Designing a minibinder against a Micromonospora tetratricopeptide repeat protein

The target was a tetratricopeptide repeat protein from Micromonospora, or possibly one domain of it.

Target sequence: MAAPPPGSPLRAELGQATTALRQFRQVLTHVRAASPTALELRRNISMVLLSEGEAAEAVDELRPLHDDLCVVYAPQHDETQEVAEVLARLRLTH

Starting minibinder sequence: MPFFNLPREERQKIILYMLARYARRLIREYREENEEEYEEEFEELEEEIDEMLEQLEEELDISKETEEPAFSSLADTLEQFAAAA

Predicted structure:
Amino acid sequence: MAAPPPGSPLRAELGQATTALRQFRQVLTHVRAASPTALELRRNISMVLLSEGEAAEAVDELRPLHDDLCVVYAPQHDETQEVAEVLARLRLTH
Amino acid sequence: MPFFNLPREERQKIILYMLARYARRLIREYREENEEEYEEEFEELEEEIDEMLEQLEEELDISKETEEPAFSSLADTLEQFAAAA
């Protein structure tokens, strides 16, 4: 297994995005993951994953997010419904 | 120039920049609620996020300034980026 060459512009972009997501997830390990602010960060992490084309990883983030939104805001809340719709779309188009 | 006309890499950097600002806000809000338990560790995390923000601000120096991206909905984000992928 060969490592990619260092200094590639594409490689630098992927490394920075991966590092940023790891730091955001580290923030989440130090806070209560179901507080309103934490739920918003988790939603926005899912947006980054979608923007990078990481649909499978986005589903892995969105599924527990949906469960927590159901508990915190209720299943009929607008944000809970949006996550459910995105999960349904990802399963159908993935 | 509209956000959606930017190259994908530049759009991703702008989104990451806005996420980092949001994460810093989360740390500060959580620290205010749990100040006594977490000051040193959250100060370290906040500093790491500040360093990331400084790096992203440097890299975005060649792009237009955006205060906050329009995260209008996850469904809109899915449509925009899934079609581009």

All structures and binding outcomes described here came from computation, and none was measured.

Relative to the starting design, which served as the parent, L19M/M52L made the binder a poorer predicted binder of the target. The mutations exchanged branched leucine and flexible methionine at positions in the binder's first and second helices. Neither parent nor variant could be placed reliably on the target, so no contact could explain the decline. The parent was kept.

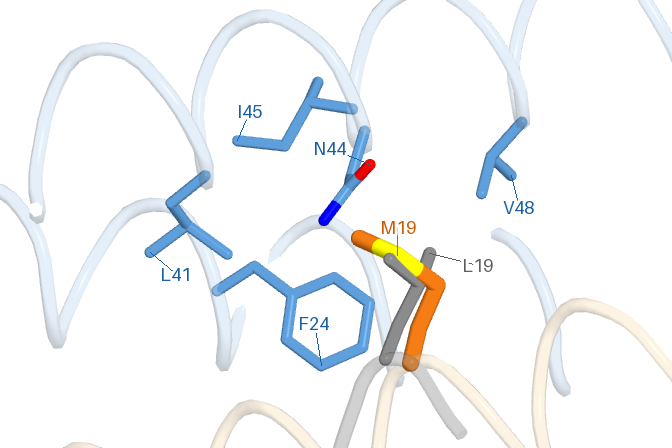
L19M is shown near target Phe24, Asn44 and Val48, with the old side chain in gray, the new one in orange and target residues in blue. Each close-up shows one of several predicted models, with close polar atoms joined by dashes; the text follows the consensus of the predictions, so the two can differ.

The L26Y variant's predicted affinity for the target decreased. This mutation put a larger aromatic side chain with a polar hydroxyl into the first helix. With the binding orientation uncertain before and after, it was unclear whether either property was responsible, and the mutation was dropped.

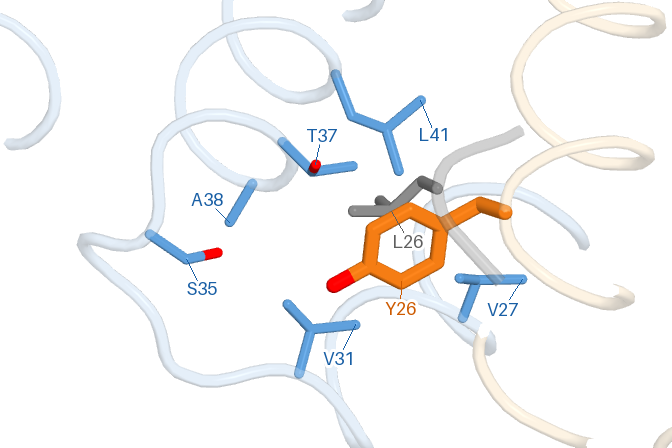
L26Y is shown with target Val27, Val31, Thr37 and Ala38.

L26K/L74Y was predicted to weaken binding to the target. It replaced a leucine in the first helix with a positively charged residue and one in the third helix with an aromatic residue. The model gave no dependable complex, and the two effects could not be separated. Both leucines stayed.

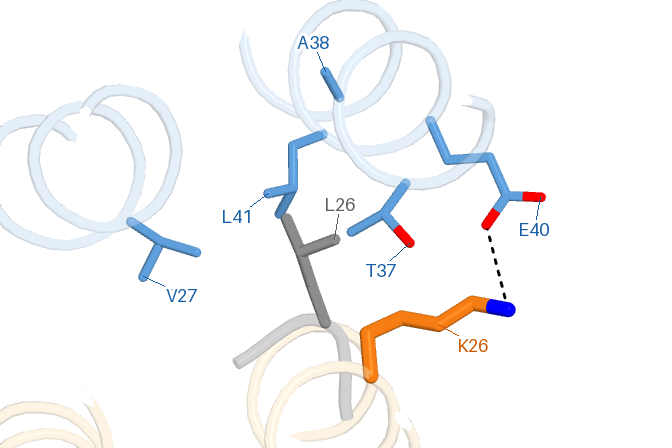
L26K is shown with target Val27, Thr37, Glu40 and Leu41.

Within the binder, the E59D change did not appreciably alter predicted affinity. It shortened an acidic side chain in the second helix by one methylene group while preserving its charge. The binder still had no well-defined position on the target, and the parent was retained.

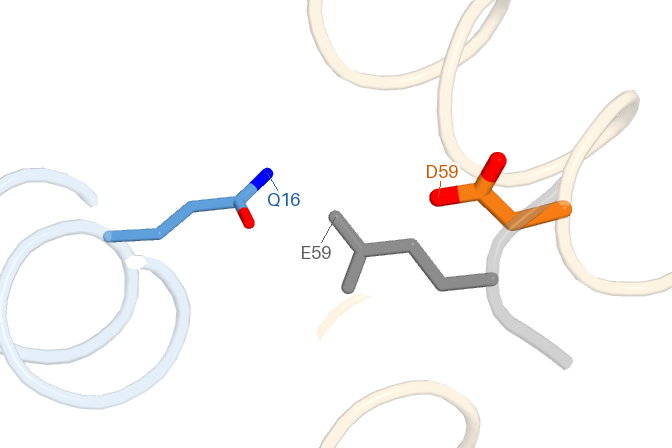
E59D is shown with target Gln16.

The predicted effect of E29Y/L78V on binding was negative. The first helix lost a charge and gained a ring, while the third received a smaller, β-branched residue. Valine generally suits helices less well than leucine, but without a trustworthy complex the cause remained unknown. Neither mutation was kept.

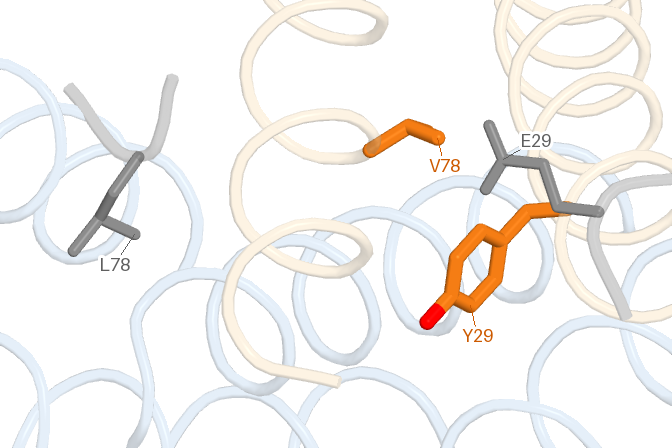
L78V and E29Y are shown with the old binder laid onto the new pose and no target residue close enough to be drawn.

Compared with the parent, R8K/L74M gave a roughly equivalent predicted binder. Both substitutions were conservative, preserving a positive charge in the first helix and a hydrophobic side chain in the third. The placement of the binder remained unresolved, and the starting design continued as the parent.

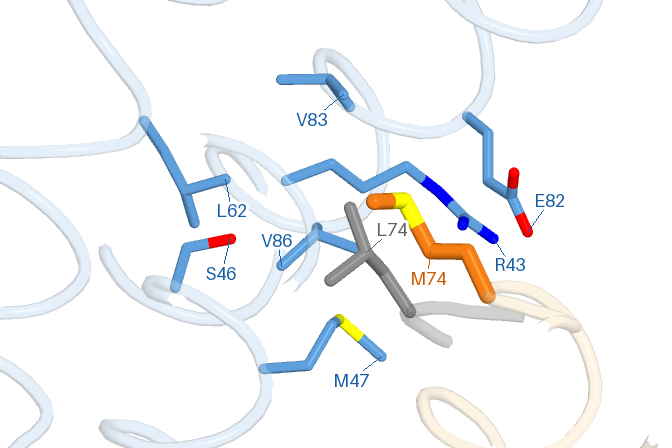
L74M is shown with target Arg43, Met47, Glu82, Val83 and Val86.

The Y22S variant's predicted affinity increased. Whereas the parent had no reliable orientation, this variant settled into a defined complex. Ser22, in the binder's first helix, lay against target Glu40 and Leu41 and formed a hydrogen bond with target Asn44. A plausible inference was that tyrosine had been too bulky to let the helices approach, while serine fitted and still offered a hydroxyl to the polar surface. Y22S was carried forward in the new parent.

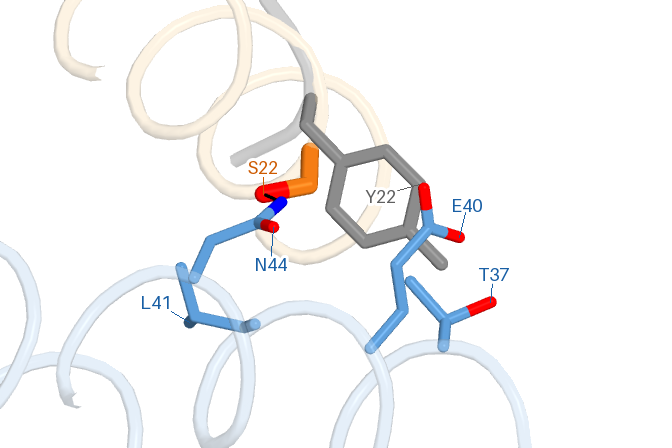
Y22S is shown with target Thr37, Glu40, Leu41 and Asn44.

S22A/L78I weakened predicted binding. In the parent, binder Ser22 had bonded to target Asn44, and binder Leu78 had rested against target Val86, Arg89 and Leu90. The variant no longer docked in a dependable way. Removing the serine hydroxyl could have been responsible, as could introducing a β-branched residue into the third helix, and the paired mutations did not distinguish these possibilities. Both were discarded.

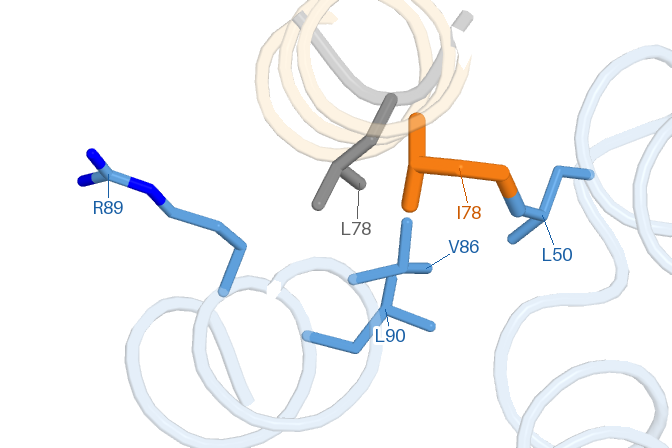
L78I is shown with target Leu50, Val86, Arg89 and Leu90.

The E9D change left the binder's predicted affinity essentially unaltered. Glu9, in the first helix, had made no consistent contact with the target. Asp9 lay near target Glu13, bringing two negative charges together, and binder Leu78 lost contact with target Val86. Neither difference carried an evident cost, perhaps because a charge at the edge of an interface can be screened by water. The parent was kept.

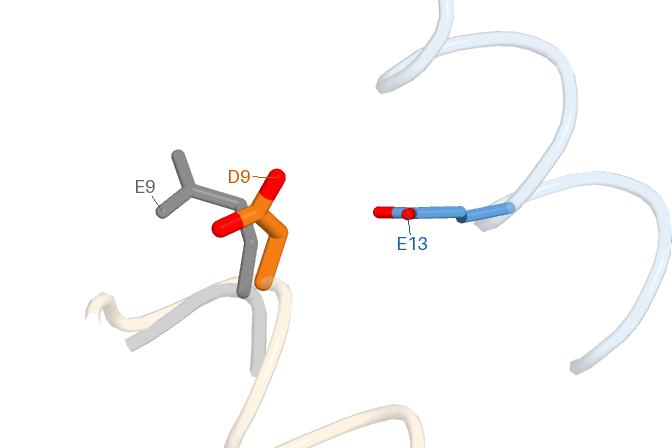
E9D is shown with target Glu13.

The effect of F42N on predicted binding was neutral. Phe42, in the binder's second helix, had covered target Val27 and His30, whereas Asn42 formed a hydrogen bond with that histidine. Binder Leu45 gained contact with target Gln26, while binder Glu29 and Tyr38 lost their packing against target Thr37 and His30, respectively. The new interactions appeared to offset the lost ones, suggesting that this site accepted either aromatic packing or a polar partner. Phe42 was retained.

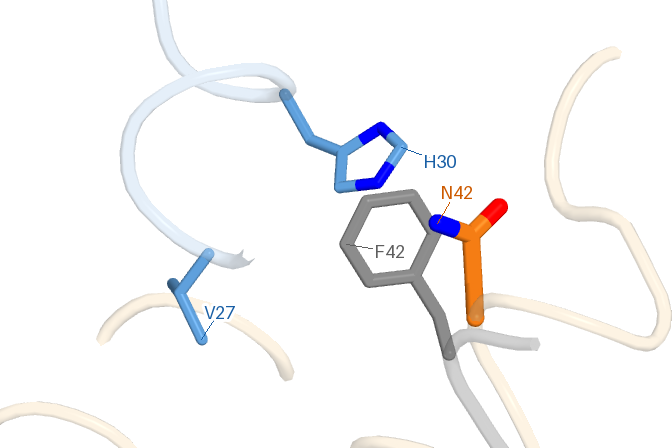
F42N is shown with target Val27 and His30.

Relative to the parent, L16I/F81I produced a poorer predicted binder. Leu16, in the binder's first helix, had lain against target Gln16 and Ala17, while Phe81, in the third, had only grazed target Leu50. With both replaced, the complex became uncertain. Isoleucine branches close to the backbone and may have disturbed either helix or its fit, but neither mutation was tested alone. The pair was rejected.

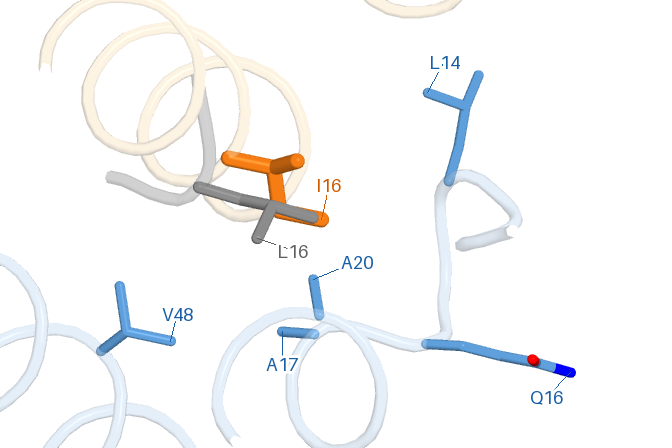
L16I is shown with target Gln16, Ala17, Ala20 and Val48.

The I15L variant's computed affinity for the target increased. Ile15, in the binder's first helix, had touched target Met47 and Val48. Leu15 kept only the methionine contact, and binder Leu16 lost its contact with target Gln16. These losses did not explain the gain. Leucine's greater preference for helices, or an easier fit beside the methionine, might have contributed. I15L joined Y22S in the parent.

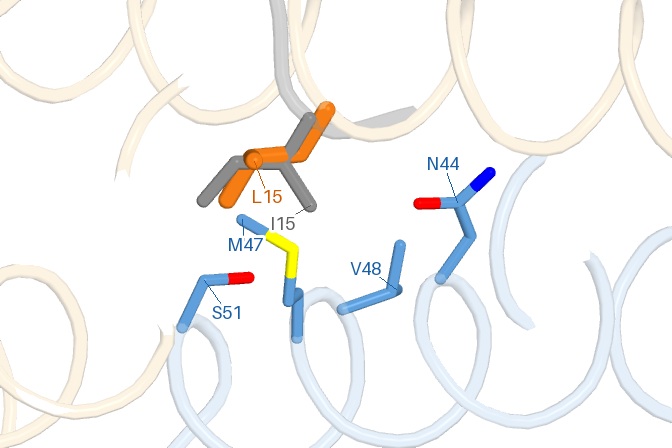
I15L is shown with target Asn44, Met47, Val48 and Ser51.

L19A was predicted to strengthen binding by a large margin. Leu19 had projected from the binder's first helix toward target Leu21, Phe24, Asn44, Ile45 and Val48, whereas Ala19 touched only Phe24 and Asn44. Binder Leu16 now reached target Ala20 and Phe24, and binder Ser22 gained a hydrogen bond to target Glu40, although binder Ile49 lost contact with target Phe24.

The leucine had probably crowded this site, so that trimming it to a methyl group let the helix seat better. That reading was also compatible with the earlier decline of the variant containing Met19, another long side chain. A residue that touches many neighbors does not necessarily fit well among them. L19A was carried forward.

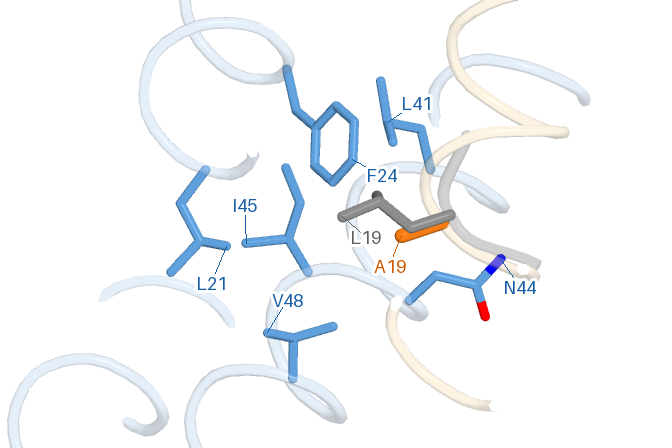
L19A is shown with target Leu21, Phe24, Asn44, Ile45 and Val48.

Within the binder, the L26A change made little difference to predicted affinity. Leu26, farther along the first helix, had met target Val27, Val31, Thr37 and Ala38, and alanine retained only the threonine contact. Binder Tyr30 gained contact with target His30, but the recently acquired contacts of binder Leu16 and the bond from binder Ser22 to target Glu40 disappeared. Those interactions were therefore unlikely to be the whole explanation for the benefit of L19A. Position 26 seemed to tolerate a smaller residue better than it had tolerated tyrosine in the starting design. Leu26 stayed.

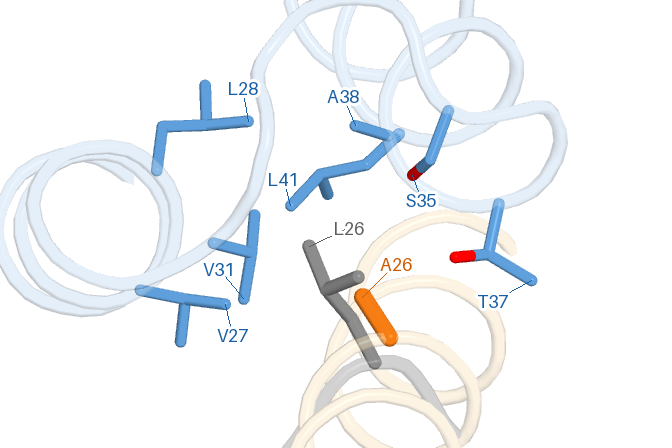
L26A is shown with target Val27, Val31, Thr37 and Ala38.

The predicted effect of T66D/L78F on binding was positive. Binder position 66 lay in a loop and had no persistent target contact as either threonine or aspartate. In the third helix, Phe78 preserved the leucine's contacts with target Val86, Arg89 and Leu90 but not Leu50. Hydrogen bonds to target Glu82 from binder Ser73 and the backbone of binder Leu74 were also lost. A broad ring may have suited the hydrophobic residues and the arginine's flat guanidinium group, consistent with the poorer showing of variants carrying valine or isoleucine here. An indirect contribution from Asp66 could not be excluded, however, and both mutations entered the parent.

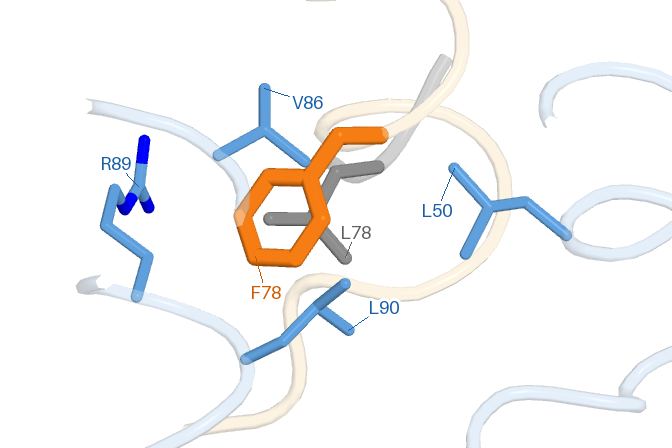
L78F is shown with target Leu50, Val86, Arg89 and Leu90.

Relative to this parent, E48Q gave an approximately equivalent predicted binder. Glu48, in the binder's second helix, had both touched and hydrogen-bonded to target Gln23. The neutral glutamine preserved the packing without the bond. That bond apparently contributed little, as is common when water can supply an alternative partner. The mutation was not adopted.

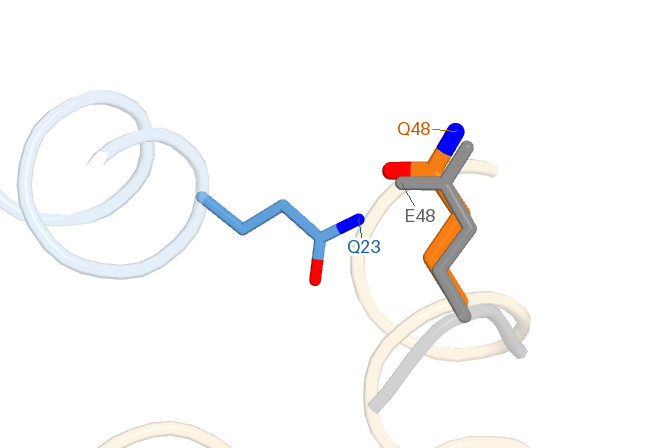
E48Q is shown with target Gln23.

The L45I variant's predicted affinity was maintained. Leu45, also in the binder's second helix, had contacted target Gln23, Gln26 and Val27. Ile45 reached only the middle one of these, and binder Tyr38 lost contact with target His30. This part of the interface appeared to tolerate looser packing, and the parent was again retained.

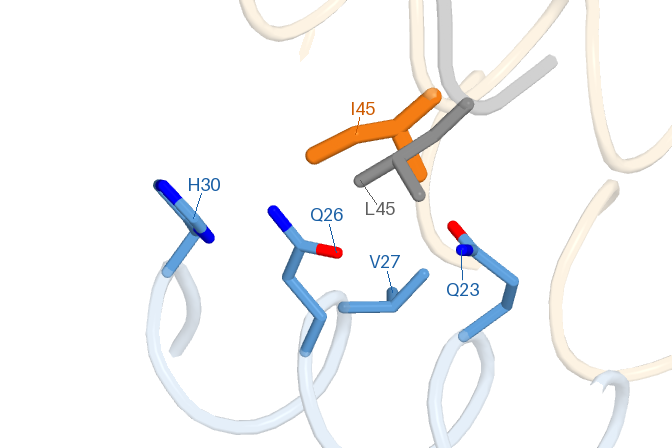
L45I is shown with target Gln23, Gln26, Val27 and His30.

The best design overall carried I15L/L19A/Y22S/T66D/L78F. It was predicted to bind far better than the starting design and formed a well-defined modelled complex.

Final minibinder sequence: MPFFNLPREERQKILLYMAARSARRLIREYREENEEEYEEEFEELEEEIDEMLEQLEEELDISKEDEEPAFSSLADTFEQFAAAA

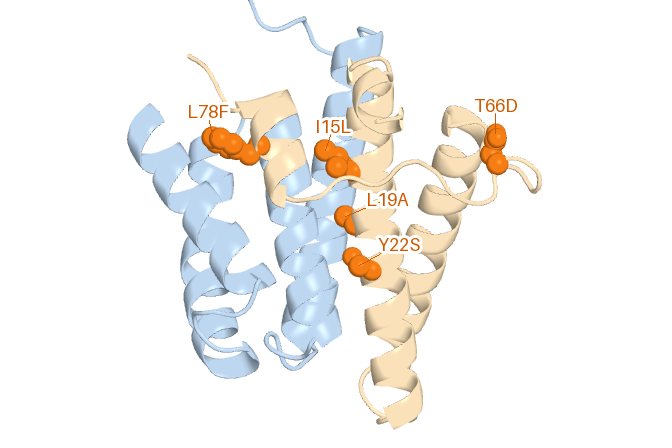
The whole final complex is shown with the target in pale blue, the binder in pale orange and the side chains that differ from the start as orange spheres.

Taken together, the predictions favored a first binder helix that presented small side chains to the center of the target surface. The clearest preferences were for alanine at position 19, against target Phe24 and Asn44, and serine at position 22, beside target Glu40 and Leu41 and hydrogen-bonded to Asn44. Nearby, leucine was preferred to isoleucine at binder position 15, against target Met47. Binder Leu16 supplied further hydrophobic contact with target Ala17, Ala20, Phe24 and Val48.

The third helix provided another area of contact. Binder Leu74 lay against target Met47, Val83 and Val86, and binder Glu79 formed a salt bridge with target Arg89, although the individual contributions of these residues were not tested. Phenylalanine at binder position 78, against target Val86, Arg89 and Leu90, was favored in combination with Asp66. Binder positions 9, 42, 45 and 48 were more permissive, accepting the substitutions tried without predicted gain or loss.

The predictions argued chiefly against bulk at binder positions 19 and 22, and against tyrosine at 26. More tentatively, because they appeared only in double mutants, they disfavored lysine at 26, tyrosine at 29 or 74, alanine at 22 and β-branched residues at 16, 78 and 81. Above all, the models favored a close, uncrowded fit around target Phe24 and Asn44, even when the side chain that achieved it made fewer contacts.